# Nanobody replacements against dephospho-CoA kinase

The target is dephospho-CoA kinase from Muribaculaceae.

Target sequence: MASRLIAITGGIGSGKSVVSRILKVMGYAVYDTDTQARRLMNQSADVKARLVACFGPEIYHNGLLNAPRLSQIVFGNNEALSCLNGIVHPAVRCDLRQWAGRCQSRYAFVETALLYESRLCDIVDSIWKVTAPLTTRVQRVMARNGLTEAEVLARIEAQAAEDRVNEKTHIIVNDGIEALLPQVMRLLK

Starting nanobody, numbered sequentially along the chain: QVQLVESGGGSVQAGGSLRLSCAASGSTLSNLNLAWFRQAPGKGREGVAVIIGGPHVSDAVKGRFTISQDNAKNTLYLQMNSLKPEDTAMYYCAAEDKDEKSFLQSFRMNFDYWGQGTQVTVSS

Backbone model:
């Protein structure tokens, strides 16, 4: 008996974190891929050893990842970036499976911005894609980050690889008009 | 709209120096991750220098090039010393917004803004 594993995804400004907060309030377990990737890179001996083998020991300082240094090393180097992703994405997938196997509820959720790149799409049973109208997303990001409209549009365009809908995908509309909770409740049935 | 305009390119003999400038408009440099790229004829574009958590240059130019920025002038610089003929290339200033990225996305720099480039030619 395994929990049904559901990905929560969405582009910048879609509000996917709001959906995650609703689910946490309802008592569901939500796996935050960013938090857990950071934990694995700082605390997993296997992940750390593999990263040091690719990038050298200087990416760690006092046992903690020097993220700016790692960013410098992969800068302009697709082979280095591929090595990084080839270590971290499988580690996250493995950790997610173990975490999901320990879940006792009917549903377990994973929040990710990198559903397809990380191949988490191959692990989950369904996908909840949180969407918002382009104008709403742009205004939210402009207000939140103090960016111009052009800057926000460029970032939205850069996320195109993750802007997909497949047969496992259910849409949650976060446009400020439709309530989120009824949509969540319908999908949980 | 962020716009980037490079200047300071030119021809120089091997061993010489040049300083490239990249004037930015439409955003302050403090809101941007900044880099220099170069592309030699018939080759792919390669990273030369970046400012992320401090200045960093590629191995090919280590000890010879220095990246810096002047926030008051909204200008990025590349100081190029001890130039070699293999440094001959079109040099581009590039920027991405320091927006909130997911932790894993932050290692993949997606430079959204590019200048038109400035030519550097180093003769032997």
């Amino acid at each position: 008996m395994a929990s049904r594993l559901i990905a929560i995804t969405g582009g910048i400004g879609s509000g996917k974190s709001v959906v995650s907060r609703i689910l946490k309030v309802m008592g569901y377990a939500v796996y935050d891929t960013d938090t857990q990737a950071r934990r694995l890179m700082n605390q997993s001996a296997d992940v750390k050893a593999r990263l040091v083998a690719c990038f050298g020991p200087e990416i760690y300082h006092n046992g903690l990842l020097n993220a700016p240094r790692l960013s410098q090393i992969v800068f302009g180097n697709n082979e280095a970036l591929s090595c990084l992703n080839g270590i971290v994405h499988p580690a996250v997938r493995c950790d997610l499976r173990q975490w999901a196997g320990r879940c006792q509820s009917r549903y377990a959720f994973v929040e990710t911005a990198l559903l397809y790149e990380s191949r988490l799409c191959d692990i989950v049973d369904s996908i909840w894609k949180v969407t918002a109208p382009l104008t709403t997303r742009v205004q939210r990001v402009m207000a939140r980050n103090g960016l111009t409209e052009a800057e926000v549009l460029a970032r939205i365009e850069a996320q195109a690889a993750e802007d997909r809908v497949n047969e496992k995908t259910h849409i949650i509309v976060n446009d400020g008009i439709e309530a989120l909770l009824p949509q969540v409740m319908r999908l949980l049935k | 709209q962020v716009q980037l305009v490079e200047s300071g390119g030119g021809s120089v003999q091997a061993g010489g120096s040049l300083r490239l400038s990249c004037a930015a408009s439409g955003s302050t440099l403090s809101n941007l991750n900044l880099a220099w790229f170069r592309q030699a004829p018939g080759k792919g574009r390669e990273g030369v220098a970046v400012i992320i958590g401090g200045p960093h240059v590629s191995d090919a130019v280590k000890g010879r090039f220095t990246i810096s920025q002047d926030n008051a002038k909204n200008t990025l610089y590349l100081q190029m010393n001890s130039l070699k003929p293999e440094d001959t290339a079109m040099y581009y200033c590039a920027a991405e917004d320091k927006d909130e990225k997911s932790f894993l996305q932050s290692f993949r720099m997606n430079f959204d803004y590019w200048g038109q480039g400035t030519q550097v030619t180093v003769s032997s």

All structures and binding outcomes here are computed, and none comes from a measurement.

## Variant 1

Three binder residues change: Ile52 to Met in CDR2, and Phe103 to Asp and Met109 to Arg in CDR3. Ile52 contacts target Ser71 and Gln72, Phe103 lies against Asp34, Ala37, Arg38, Met41 and Leu65, and Met109 rests on Phe75.

Predicted affinity falls sharply, so the starting design remains the current lead. No reliable pose emerges. Placing charges at largely nonpolar contacts is a plausible cause, though no single replacement can be blamed.

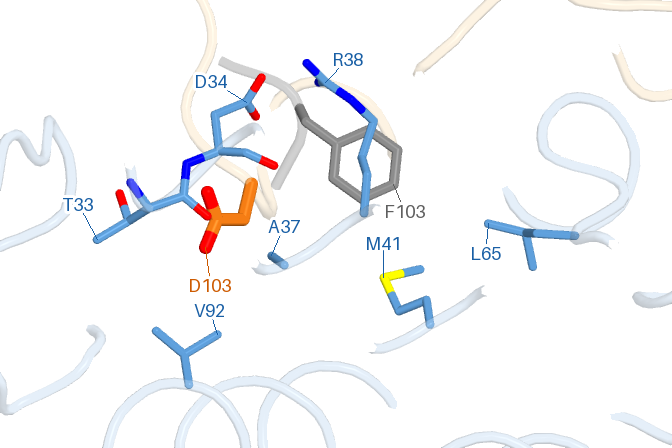
Phe103 to Asp, with the old side chain gray, the new one orange, and target residues including Asp34, Arg38 and Met41 blue. Here and below, any dashes link polar atoms that lie close in one sampled model; the text follows the consensus of the predictions, so the two can differ.

## Variant 2

CDR3 receives Lys98 to Gly, Gln105 to Trp and Tyr113 to Ile. Of these, only Gln105 has a consistent target partner, Leu114.

The combination is predicted to be damaging, and the binder's placement becomes uncertain. Tryptophan may crowd its site, or glycine may loosen the loop.

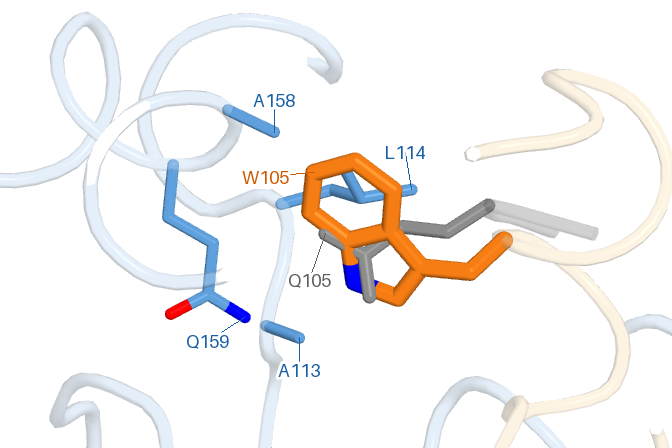
Gln105 to Trp, with target Ala113, Leu114, Ala158 and Gln159.

## Variant 3

The replacement is Val50 to Tyr, at a CDR2 position that rests against target Phe75.

This variant ranks far lower than the current lead and has no dependable pose. The space beside Phe75 probably fits a compact valine but not a large phenol ring.

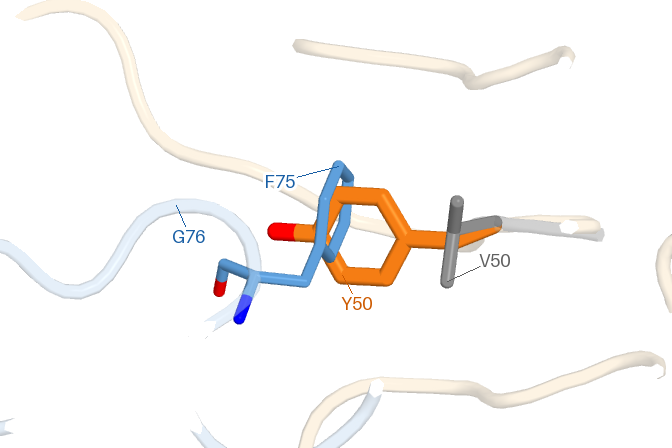
Val50 to Tyr, laid onto the earlier design's pose, with target Phe75 and Gly76.

## Variant 4

Asp97 to Glu lengthens an acidic CDR3 residue that has no persistent target contact.

The replacement is predicted to be tolerated, without a gain, and is not kept. Glu97 reaches target Leu147 and Arg155 but also approaches Glu151, so charge repulsion may cancel the added packing.

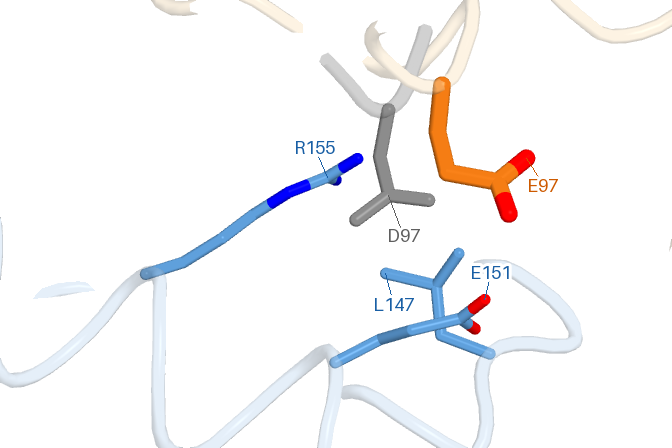
Asp97 to Glu, with target Leu147, Glu151 and Arg155.

## Variant 5

Ser106 to Gln alters a CDR3 residue that only grazes target Ser71.

Predicted affinity rises, and this variant becomes the current lead. Gln106 just brushes target Ala67 and Ser71, while binder Gln1 gains a contact with target Thr148. These small differences do not clearly explain the gain.

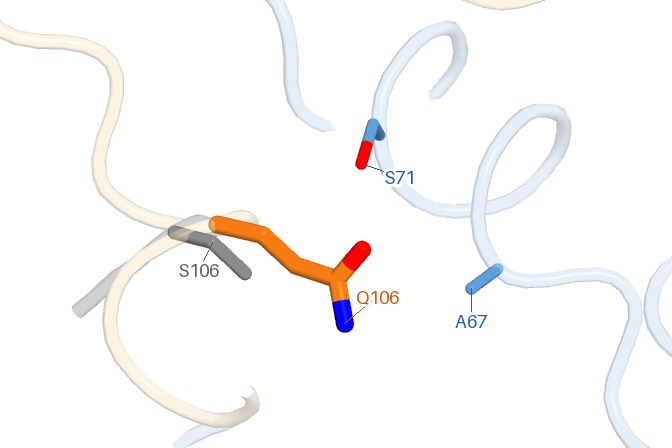
Ser106 to Gln, with target Ala67 and Ser71.

## Variant 6

Each CDR takes a replacement: Ala35 to Val, Ile52 to Leu and Glu100 to Trp. Ala35 sits against target Phe75, and Ile52 contacts target Pro68, Ser71 and Gln72. Glu100 has no stable partner in the current lead.

The predicted effect is strongly negative, with no trustworthy pose. Extra bulk beside Phe75 could be responsible, as suspected for Tyr50, but the other replacements may matter as much.

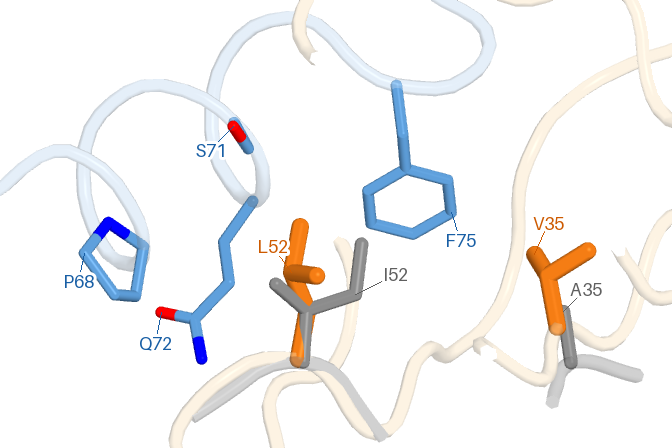
Ile52 to Leu and Ala35 to Val, with target Pro68, Ser71, Gln72 and Phe75.

## Variant 7

His56 to Tyr in CDR2 accompanies Asp97 to Asn and Met109 to His in CDR3. On the target, His56 meets Gln72, Asp97 skims Asn145, Leu147 and Arg155, and Met109 touches Phe75.

Together they are predicted to stabilize the complex, and all three enter the current lead. Tyr56 covers target Gln72 and Ile73, while Asn97 contacts Leu147 and hydrogen-bonds to Glu151. His109 keeps the Phe75 contact and hydrogen-bonds to the backbone and side chain of target Ser71. Binder Gly47 also gains a backbone hydrogen bond with target Gly76. Removing a negative charge near Glu151 and adding polar bonds without sacrificing packing may both help, but their contributions are not separated.

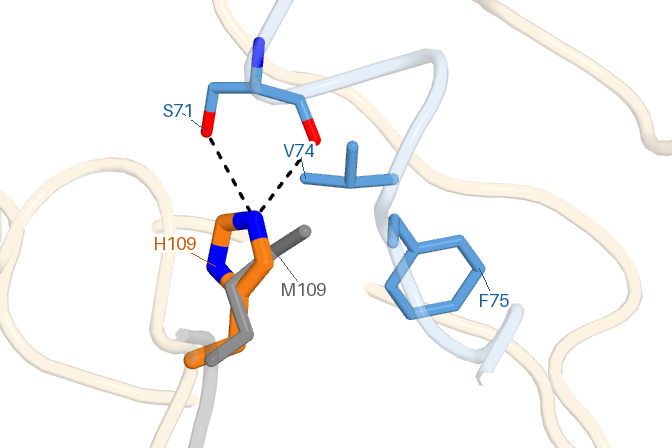
Met109 to His, with target Ser71, Val74 and Phe75.

## Variant 8

Pro55 to Ile in CDR2 is paired with Leu104 to Phe in CDR3. Pro55 scarcely reaches target Gln72, while Leu104 touches target Ala37 and forms a backbone hydrogen bond to Asp34.

The pair ranks far lower. Ile55 remains peripheral, and Phe104 keeps the old contacts while adding target Thr33, Val88 and Leu114. The contacts do not explain the drop, although losing proline's rigidity might disturb CDR2.

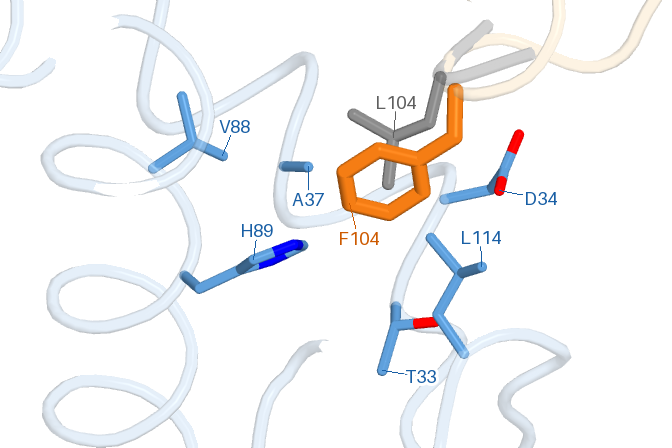
Leu104 to Phe, with target residues including Asp34, Ala37, Val88 and Leu114.

## Variant 9

CDR3 takes Phe107 to Tyr and Asn110 to Thr. Phe107 nestles among target Ala67, Leu70, Ser71 and Leu84, whereas Asn110 lightly touches Ala154, Arg155 and Ala158.

These replacements are predicted to destabilize the complex. Tyr107 trades target Ala67 for Val74, and Thr110 stays marginal. Binder His109 loses its hold on target Phe75 and the Ser71 backbone. The added hydroxyl may suit this nonpolar pocket poorly and shift the loop, though its effect is not isolated.

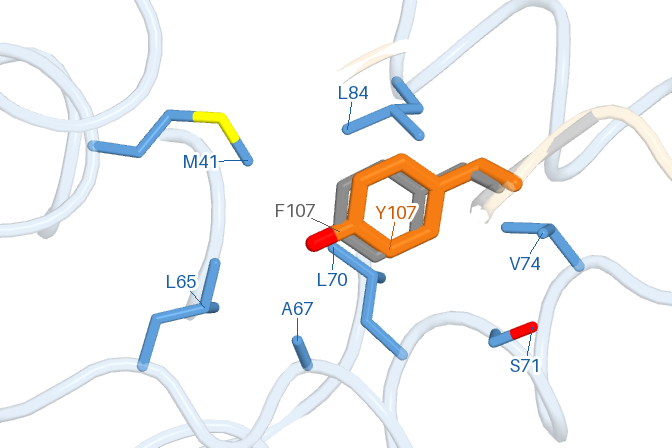
Phe107 to Tyr, with target residues including Leu70, Ser71, Val74 and Leu84.

## Variant 10

Leu32 to Tyr changes a CDR1 residue with no lasting target contact.

It is predicted to be advantageous and joins the current lead. Tyr32 makes only glancing contact with target Glu151, which leaves the reason unclear.

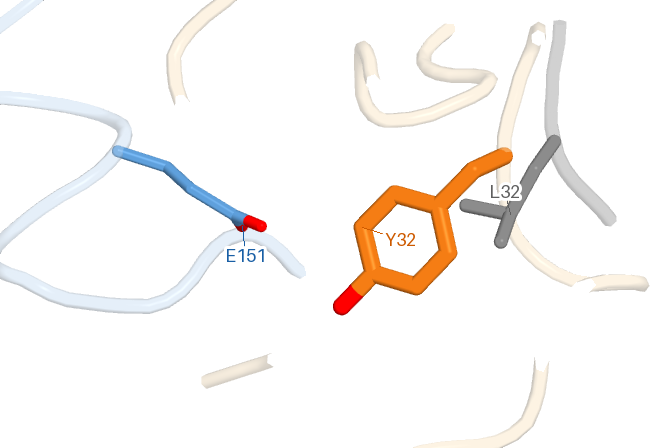
Leu32 to Tyr, with target Glu151.

## Variant 11

Phe107 to Pro removes the CDR3 aromatic ring lying against target Ala67, Leu70, Ser71 and Leu84.

Predicted affinity falls steeply, and no convincing pose remains. Proline probably leaves the pocket underfilled and may also distort the loop backbone.

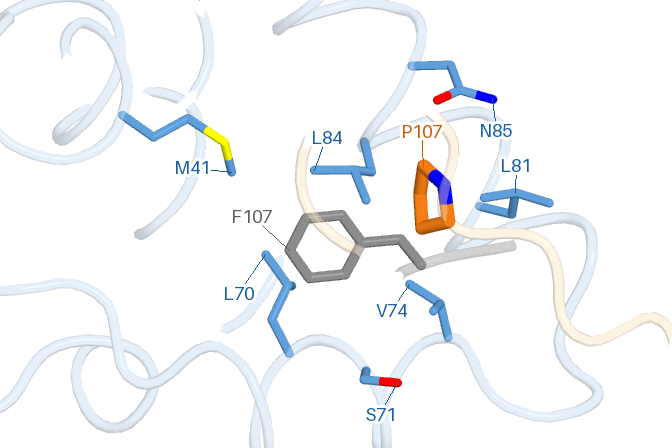
Phe107 to Pro, with target residues including Leu70, Val74 and Leu84.

## Variant 12

Phe107 to His puts a different binder ring at the same site, among target Ala67, Leu70, Ser71 and Leu84.

The predicted effect is negative. His107 retains Leu70 and Leu84 and hydrogen-bonds to Ser71, but binder His109 loses its own bond to that serine's side chain. Taken with tyrosine and proline, this suggests that the pocket prefers a large, nonpolar ring.

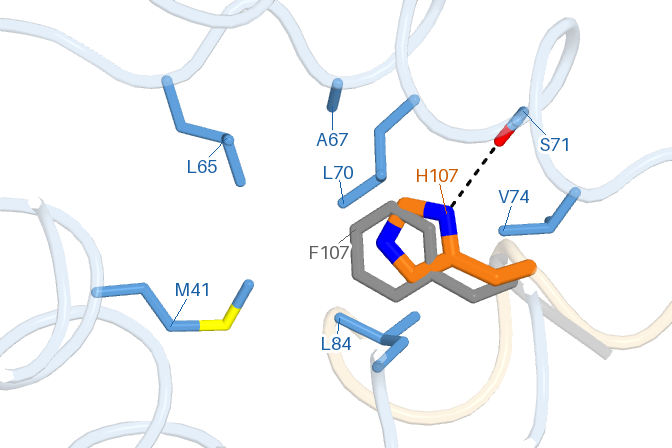
Phe107 to His, with target residues including Ala67, Leu70, Ser71 and Leu84.

## Variant 13

Val50 to Asp changes the CDR2 residue that now contacts target Gln72 and Phe75.

The replacement is predicted to be severely damaging. Asp50 keeps both neighbors and even hydrogen-bonds to Gln72, but burying a carboxylate beside Phe75 likely costs more than that bond returns. Alongside the tyrosine result, this points to a small, hydrophobic residue here.

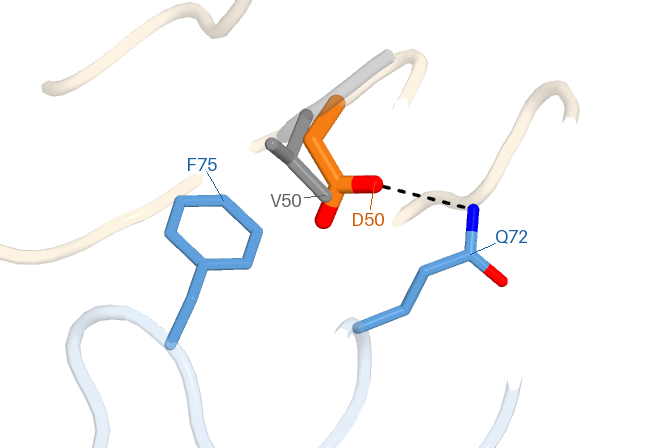
Val50 to Asp, with target Gln72 and Phe75.

## Variant 14

CDR3 receives Glu100 to Leu and Leu104 to Val. Glu100 makes a backbone hydrogen bond to target Asn145, and Leu104 contacts target Asp34 and Ala37.

Predicted affinity is essentially unchanged, so the current lead stands. Val104 keeps the Asp34 bond but loses Ala37, and Leu100 only grazes target Arg155. Binder Asp99 loses its salt bridge to Arg155, while binder Ile52 gains packing against target Ser71. The lost contacts may be minor or offset.

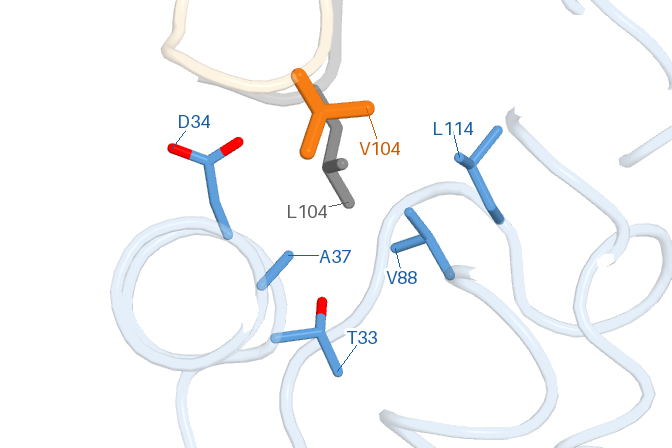
Leu104 to Val, with target residues including Asp34, Ala37 and Val88.

## Variant 15

The single replacement is Phe103 to Lys in CDR3. Phe103 lies across target Ala37, Arg38, Met41 and Leu65, with a backbone hydrogen bond to Asp34.

This variant ranks far lower. Lys103 finds no consistent partner, probably because a flexible cation cannot cover this patch as a ring does and may be repelled by Arg38. Loss of the ring could also contribute to the result of variant 1.

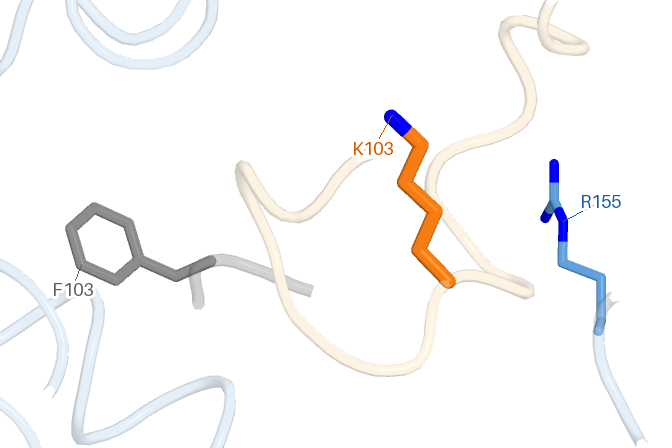
Phe103 to Lys, with the old binder laid onto the new pose and target Arg155 drawn.

## Variant 16

Arg108 to Gly removes a CDR3 side chain that leans on target Leu114 and forms a salt bridge with Glu117.

Predicted affinity falls. Gly108 maintains no target contact, so the missing charge pair and packing are the likely cause, perhaps along with greater loop flexibility.

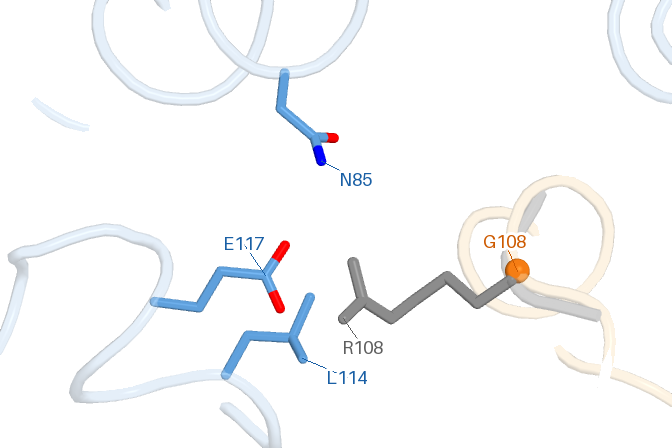
Arg108 to Gly, with target Asn85, Leu114 and Glu117.

## Variant 17

Gly54 to Ser in CDR2 is combined with Leu104 to Tyr in CDR3. Gly54 makes a backbone hydrogen bond to target Gln72, and Leu104 contacts target Asp34 and Ala37.

The predicted effect is positive, and both replacements are kept. The backbone bonds persist, and Ser54 adds a side-chain hydrogen bond to Gln72. Tyr104 leaves Ala37 for target Leu84, Val88, His89 and Leu114, and hydrogen-bonds to Asn85. Its hydroxyl may anchor the ring in a way phenylalanine cannot, but neither aromatic replacement is tested alone, and Ser54 may contribute to the gain.

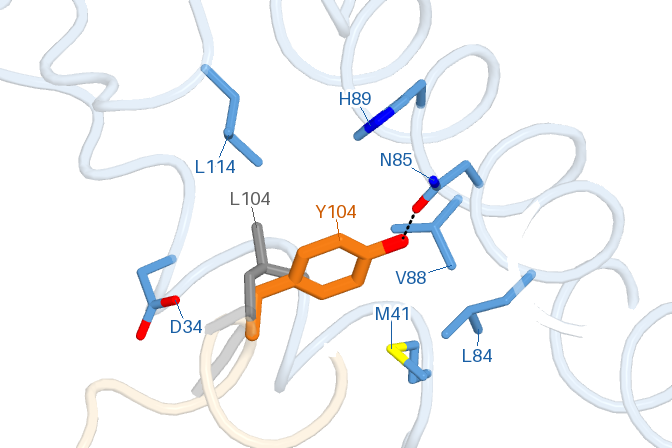
Leu104 to Tyr, with target residues including Leu84, Asn85, Val88, His89 and Leu114.

## The resulting design

Variant 17 is the best overall and ranks far higher than the start. It carries Leu32 to Tyr, Gly54 to Ser, His56 to Tyr, Asp97 to Asn, Leu104 to Tyr, Ser106 to Gln and Met109 to His, and its interface is predicted with confidence.

Final sequence: QVQLVESGGGSVQAGGSLRLSCAASGSTLSNYNLAWFRQAPGKGREGVAVIIGSPYVSDAVKGRFTISQDNAKNTLYLQMNSLKPEDTAMYYCAAENKDEKSFYQQFRHNFDYWGQGTQVTVSS

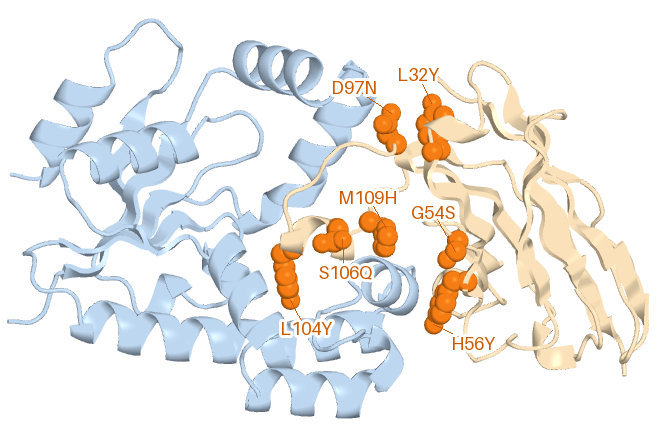
The final complex, with the target pale blue, the binder pale orange, and side chains that differ from the start as orange spheres.

## What the predictions favor

The clearest preferences lie in CDR3. The predictions favor nonpolar aromatic rings at binder 103, against target Arg38, Met41 and Leu65, and at 107, against target Leu70 and Leu84. They also favor arginine at 108, opposite target Glu117. Target Phe75 is surrounded by binder Ala35, Phe37, Val50, His109 and Phe111, and position 50 fares best when small and hydrophobic.

Around this core, the favored combinations add hydrogen bonds while preserving packing: binder Ser54, Asn97, Tyr104 and His109 pair with target Gln72, Glu151, Asn85 and Ser71, respectively. Binder Tyr32 and Gln106 each help for reasons the contacts leave open.

The predictions argue against charge at binder 50 or 103, bulk at 50, proline or polar rings at 107, and removal of the side chain at 108.